Q: The target is a YjgF-like protein, with this sequence: MSYSGRQVFNPESLPSLHPSYSHISSTPLQPTSKLITIAGQVALDAATNTIPSSFGDQVELALANVKTCLDAAGAKITDIINVRQYIVNITEHDYATRVALYGKFMDGHKPPNTLVGVQGLAKKEFLFEIEVMAVLSS

The binder is a nanobody that starts as: QVKLEESGGGLVQAGGSLRLSCAASGSTSSIFIMGWFRQAPGKEREFVADIDLEFDLTYYADSVKGRFTIYRDNYKNTVYLQMNSLKPEDTAVYYCNAVTEDDFPIYWGQGTQVTVSS

A model of the two together, with the target as the first chain:
Amino acid sequence: MSYSGRQVFNPESLPSLHPSYSHISSTPLQPTSKLITIAGQVALDAATNTIPSSFGDQVELALANVKTCLDAAGAKITDIINVRQYIVNITEHDYATRVALYGKFMDGHKPPNTLVGVQGLAKKEFLFEIEVMAVLSS
Amino acid sequence: QVKLEESGGGLVQAGGSLRLSCAASGSTSSIFIMGWFRQAPGKEREFVADIDLEFDLTYYADSVKGRFTIYRDNYKNTVYLQMNSLKPEDTAVYYCNAVTEDDFPIYWGQGTQVTVSS
Repeated sequence: MSYSGRQVFNPESLPSLHPSYSHISSTPLQPTSKLITIAGQVALDAATNTIPSSFGDQVELALANVKTCLDAAGAKITDIINVRQYIVNITEHDYATRVALYGKFMDGHKPPNTLVGVQGLAKKEFLFEIEVMAVLSS
Repeated sequence: QVKLEESGGGLVQAGGSLRLSCAASGSTSSIFIMGWFRQAPGKEREFVADIDLEFDLTYYADSVKGRFTIYRDNYKNTVYLQMNSLKPEDTAVYYCNAVTEDDFPIYWGQGTQVTVSS
């Protein structure tokens, strides 16, 4: 996108460890730019107050909740500059499905991402939490 | 496109061992995850194991931890599932899958039957 000047890239000497992310996101700021921070999203269905039991369904719902927050802030997926993913029992879950769901959600956008295994989230039923930051240049 | 072919299924007695193989062909340079799911009659397909091909990071369903090992051949686009201490509950069709870099599609094999008799 030429209007933002945002660049997502790796140093030549330090390629990314996975095709799903890059090491660096660089975004020029204008006086009208807005930094958007979104609280970590978990797989809570706000309409039914329920949490899906399967890991894949939790990932999908948490991503949908991120989209809801982005929409409310007027931000697009391509405005995301940083991602953090938190997973309980990270070595026990369907890795391929999480990567595929995340990749489809990001639609070719590959901002920096931190993936961390954690001992627990706010409720024992939560397996996945995702936190994003974005910049609106307009 | 990626094509996956499973082999190594069969009939085995409880407590026995079996090794499944999955060979990838086609546009294989873009594959970065391979893994295994299984589906027993009347049940939903469930995760078994997968492996990140860059770092050999492995992930296992709780039901198979300590009994199953996923690994790959560094010179071939092939992953293996070593299944030890097999139980009748492990009876299922085992499917290989792979994820590629281009929008992270998941490719599936045709499956191989594993039957564990008591």

A: All structures and binding changes here are computational predictions, not measurements.

Q: Numbering sequentially along each chain, the first design is I33V/E101S/F104W, in CDR1 and CDR3. Does it attach better than the starting nanobody?

A: Yes, it is predicted to attach better, and it becomes the baseline. The binder's larger Trp104 keeps most of the phenylalanine's contacts, trading target Val99 for Lys104. Val33 also lets go of target Val99 but stays against target Tyr95 and Ala96, while Ser101 meets target Pro19 as the glutamate does. The swaps come together, so none can take the credit alone.

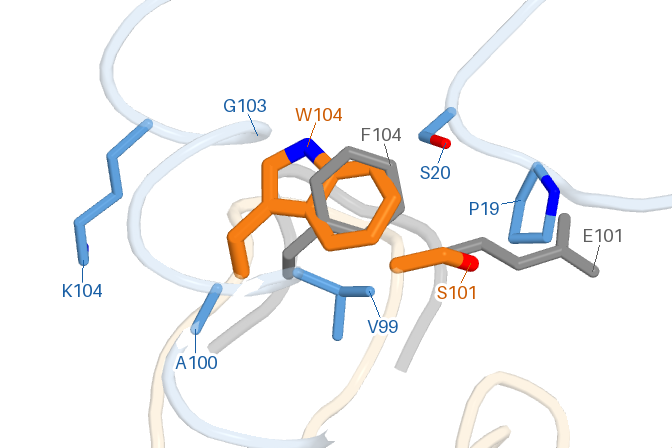
F104W and E101S near target Pro19, Ser20 and Lys104, with old side chains gray, new ones orange and target residues blue. These views use one predicted model apiece and draw its polar contacts as dashes; the text follows the consensus of the predictions, so the two can differ.

Q: Would D50S, in CDR2, outcompete the baseline?

A: Plausibly not; they look evenly matched in the prediction, so Asp50 stays. It rests on target Tyr95 and hydrogen-bonds to the backbone of Tyr95 and Ala96, but sits near the target's negative Asp94. Serine only grazes Tyr95 and Ala96, so relief from repulsion may offset the lost bonds.

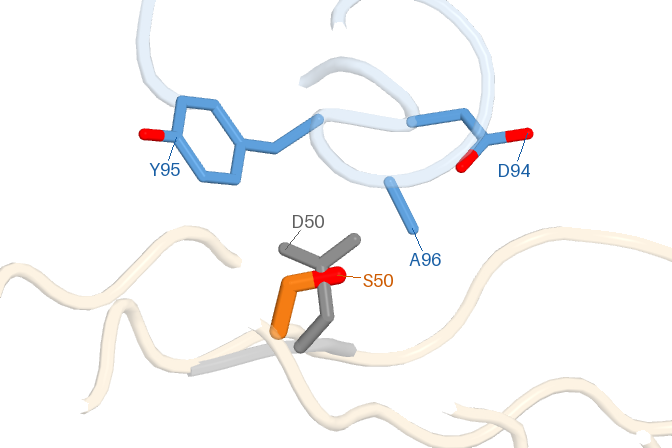
D50S beside target Asp94, Tyr95 and Ala96.

Q: Is binding stronger or weaker with F32Y/Y59R/D103P, one swap in each CDR?

A: Far weaker, by prediction. In the baseline, Phe32 lies against target His18, Pro19 and Val99, Tyr59 against target Thr91 and Tyr95, and Asp103 just reaches target Lys104. The variant cannot be placed reliably on the target, so contacts cannot show which swap does the damage.

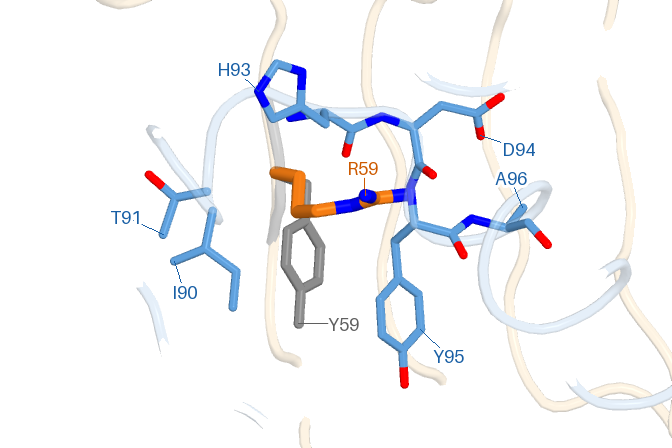
Y59R laid onto the earlier design's pose, near target Ile90, Thr91 and Tyr95.

Q: Can D50G out-bind the baseline?

A: No, it is expected to fall short. Glycine gives up the aspartate's hydrogen bonds and packing and makes no lasting contact. Like serine it removes the charge, so the difference may come from leaving a gap or loosening the binder's backbone.

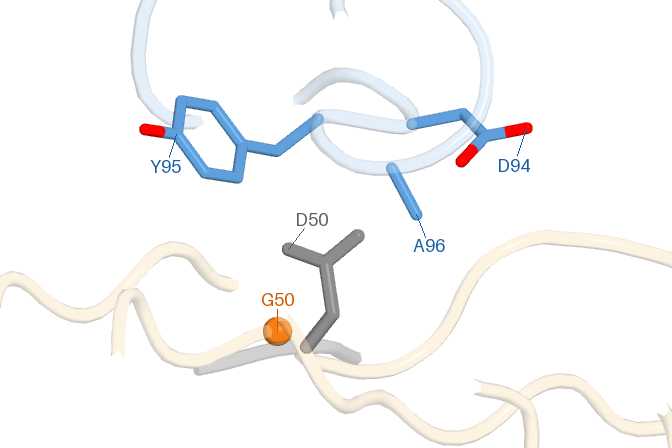
D50G with target Asp94, Tyr95 and Ala96.

Q: Does binding rise after E54I, in CDR2?

A: Yes, predicted binding rises, and Ile54 joins the baseline. The glutamate has no stable partner, whereas isoleucine settles against the target's Leu17, His18 and Pro19. A hydrophobic side chain probably suits the nonpolar surfaces of this loop better than a carboxylate that prefers water.

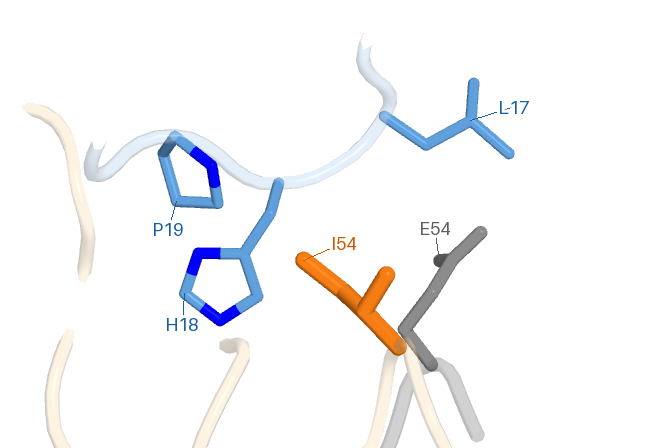
E54I beside target Leu17, His18 and Pro19.

Q: After S101I, in CDR3, does the binder attach better?

A: No, it is modelled as attaching less well. Both residues touch target Pro19, so the contacts don't explain the drop. Perhaps the bulky, branched isoleucine fits this part of CDR3 poorly.

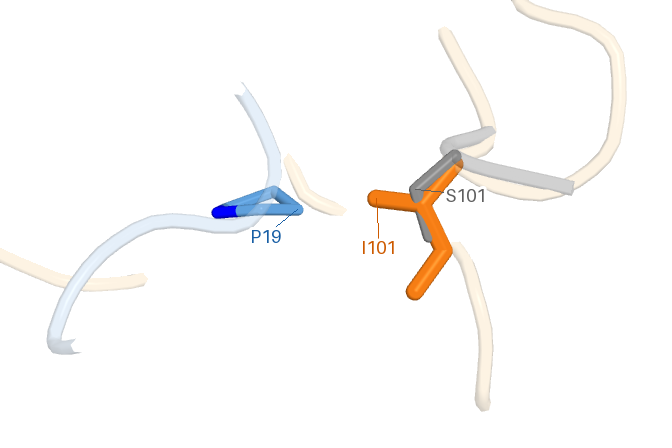
S101I next to target Pro19.

Q: Would F55L, in CDR2, outcompete the baseline?

A: Probably not; they are predicted to be about level, and Phe55 stays. Its ring leans on target His18, while leucine only brushes target Leu17 and His18. A sizeable nonpolar side chain may be enough here.

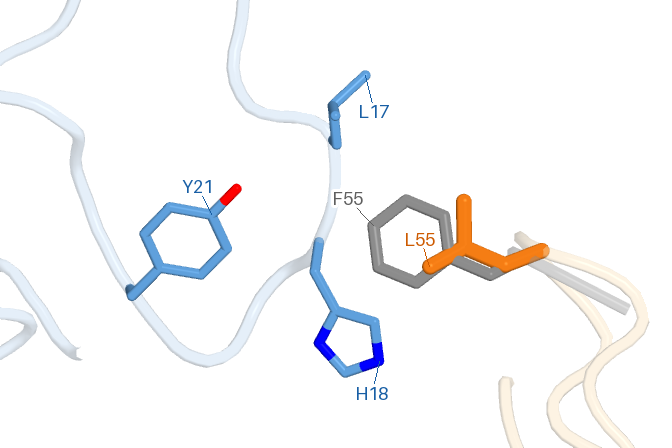
F55L near target Leu17, His18 and Tyr21.

Q: Which word fits binding with V33T, in CDR1: stronger or weaker?

A: Weaker, as computed. Threonine has nearly valine's shape and meets the same target residues, Tyr95 and Ala96. The likely cost is placing a hydroxyl against this nonpolar patch of helix with no hydrogen bond to the target in return.

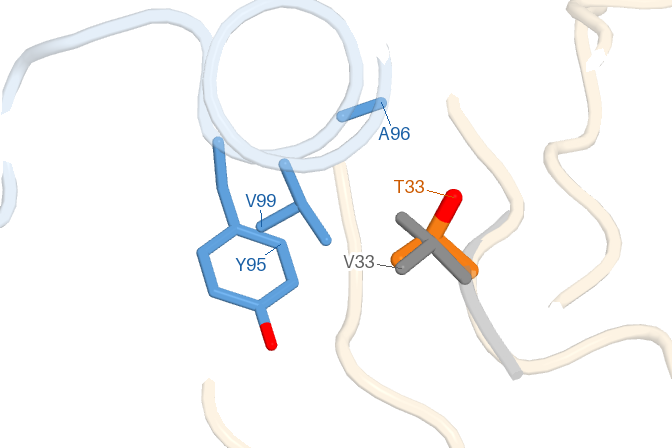
V33T near target Tyr95, Ala96 and Val99.

Q: Can V33A out-bind the baseline?

A: No, the prediction is a tie, so Val33 remains. Alanine still sits on target Tyr95 and Ala96. Nearby, binder Phe32 trades target Pro19 for Tyr95, and binder Asp52 and Phe55 lose their hold on target His18. Set beside threonine, this suggests that staying nonpolar matters more than keeping valine's size.

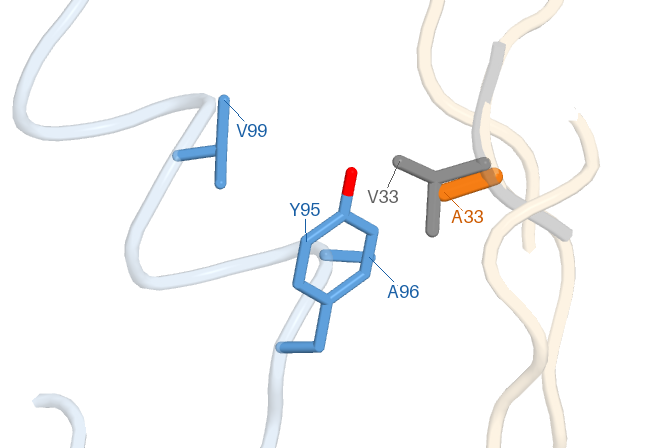
V33A with target Tyr95, Ala96 and Val99.

Q: Does binding rise after F32H/S101T/D103E, in CDR1 and CDR3?

A: No, computed binding falls. The binder's His32 keeps target Pro19 and Val99 and loses His18, while gaining packing and a hydrogen bond with Tyr95. Thr101 still meets target Pro19, and Glu103 only skims target Lys104, like the aspartate. A more polar ring at position 32 may hurt, but this design doesn't isolate it.

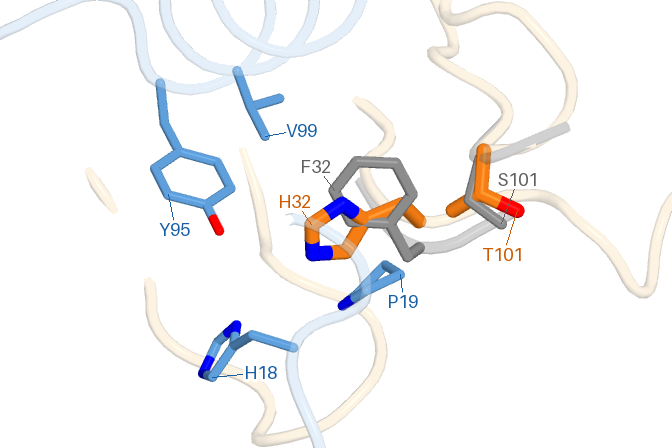
F32H and S101T among target His18, Pro19, Tyr95 and Val99.

Q: With F55G, does the binder attach better?

A: No, it is predicted to attach less well. Glycine loses the ring's contact with target His18 and offers nothing in its place. Since leucine is tolerated, this CDR2 position seems to need some bulk, either to cover the target or to steady its own loop.

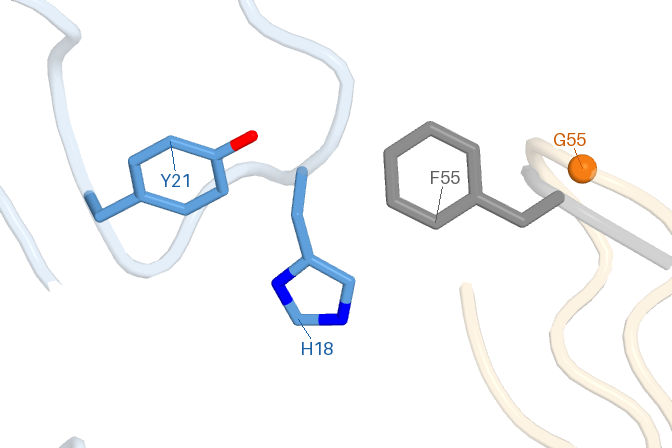
F55G near target His18 and Tyr21.

Q: Would D103S, in CDR3, outcompete the baseline?

A: Plausibly not; their modelled binding is about equal, and Asp103 stays. Either side chain makes only glancing contact with target Lys104, which suggests the charge contributes little from here.

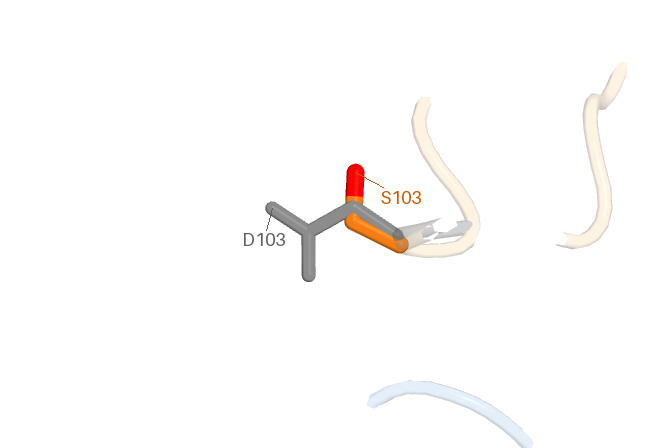
D103S, with no target residue close enough to be drawn.

Q: Is binding stronger or weaker with F32Y alone?

A: Weaker, the prediction says. Tyrosine keeps the ring's contacts with target His18, Pro19 and Val99, but binder Phe55 comes away from target His18. The added hydroxyl may be awkward to fit where the target's loop and helix meet.

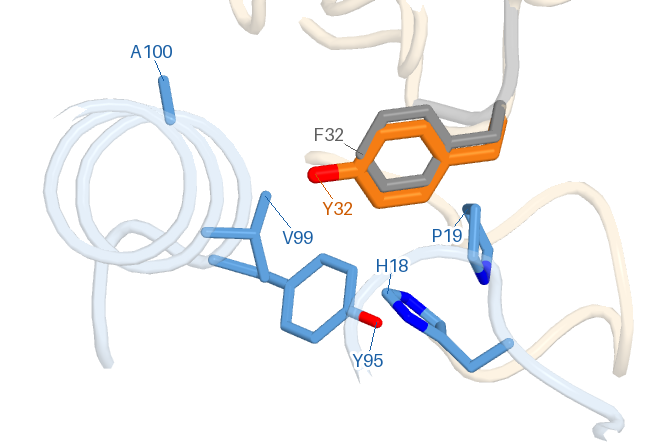
F32Y among target His18, Pro19, Tyr95 and Val99.

Q: Can F32I/D50T/V99I, spanning all three CDRs, out-bind the baseline?

A: No, it is predicted to fall far short. Ile32 keeps only target Pro19, losing His18 and Val99. Thr50 touches target Tyr95 and Ala96 without the aspartate's hydrogen bonds, and binder Ile99 keeps the valine's partners, target Ala96 and Ala100. Binder Tyr59 gains target Ile90, and Trp104 hydrogen-bonds to the backbone of target Gly103, but the losses apparently outweigh these gains. No single swap can be blamed.

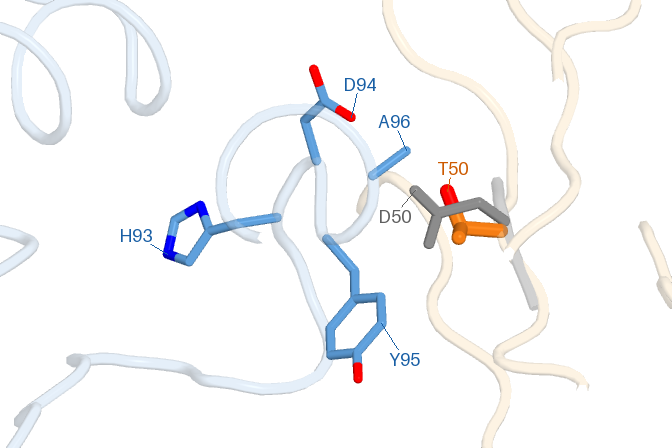
D50T beside target His93, Asp94, Tyr95 and Ala96.

Q: Does binding rise after D52N/I54V/N97Q, in CDR2 and CDR3?

A: No, predicted binding falls sharply. Asp52 hydrogen-bonds to target His18 and Tyr95, whereas Asn52 holds only Tyr95. The shorter Val54 merely grazes target Leu17 and Pro19, and both it and binder Phe55 lose target His18. Gln97 extends a faint contact with target Ala96 to Asp94 and Thr97, and Trp104 gains a hydrogen bond to target Gly103's backbone. The looser grip around His18 is a plausible cause.

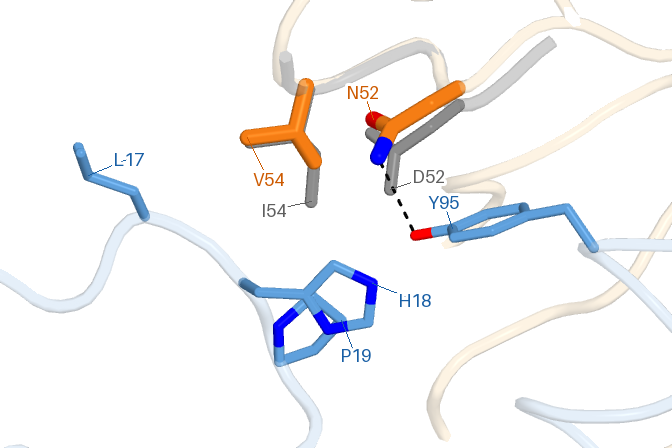
D52N and I54V near target Leu17, His18, Pro19 and Tyr95.

Q: Does the binder attach better after D52A?

A: No, it is expected to attach less well. Alanine still touches target Tyr95 but cannot hydrogen-bond to it or to His18. Binder Ile54 also loses target Pro19, and Phe55 loses target His18, so the aspartate may help position its CDR2 neighbours.

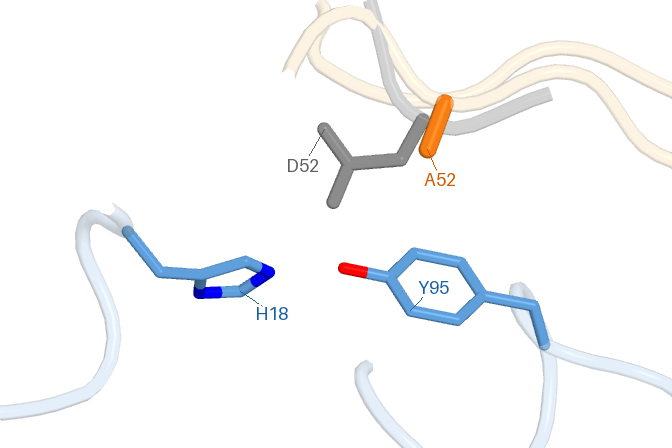
D52A with target His18 and Tyr95.

Q: Would P105E, in CDR3, outcompete the baseline?

A: Yes, the prediction suggests it would, and the swap is kept. Proline scarcely reaches target Lys104, while glutamate lies against it and forms a salt bridge, the likely source of the gain. Alongside, binder Ile106 picks up target Thr97, and Trp104 loses target Ala100.

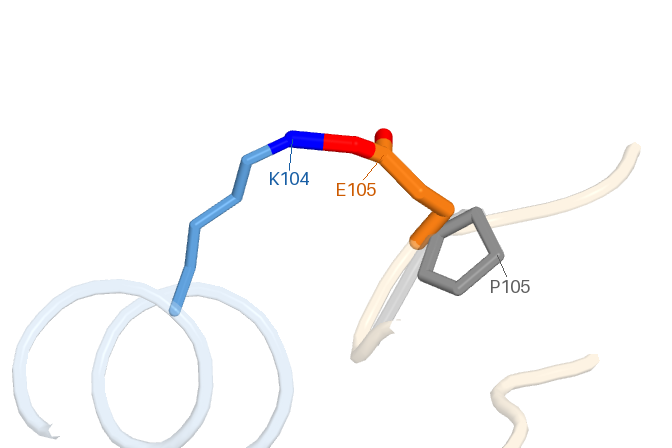
P105E beside target Lys104.

Q: Which design is best overall?

A: The one carrying I33V/E54I/E101S/F104W/P105E. It is predicted to bind far better than the starting nanobody, with a confidently modelled interface.

Its sequence is: QVKLEESGGGLVQAGGSLRLSCAASGSTSSIFVMGWFRQAPGKEREFVADIDLIFDLTYYADSVKGRFTIYRDNYKNTVYLQMNSLKPEDTAVYYCNAVTSDDWEIYWGQGTQVTVSS

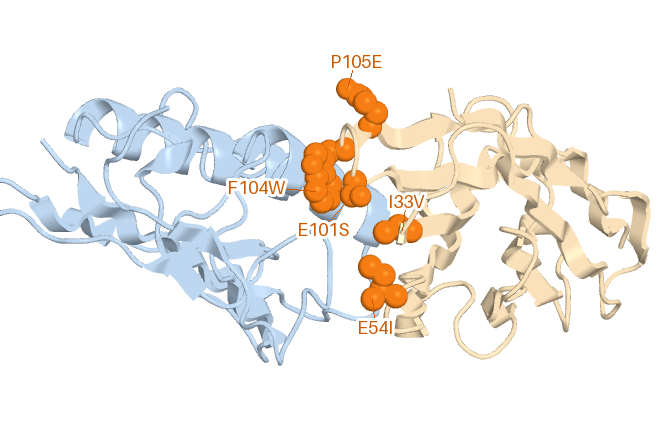
The whole final complex, with the target pale blue, the binder pale orange and side chains that differ from the start as orange spheres.

Q: What does this target want from a binder?

A: The predictions favor nonpolar cover over the target's Leu17 to Pro19 loop and the helix face bearing Tyr95, Ala96 and Val99. On the binder, that means phenylalanine at 32, a small nonpolar residue at 33, isoleucine at 54 and some hydrophobic bulk at 55. Ser101 and Trp104 also meet that loop, though their benefit appears only within a combined change.

They also favor well-placed polar groups: binder Asp52 bridging target His18 and Tyr95, Glu105 pairing with target Lys104, and aspartate or serine at 50. The binder's Phe37, Phe47, Tyr59, Tyr60 and Lys65 meet the target's Ile90 to Asp94 loop, but none is varied alone.

They disfavor glycine at binder positions 50 and 55, an added hydroxyl at 32 or 33, alanine at 52 and isoleucine at 101.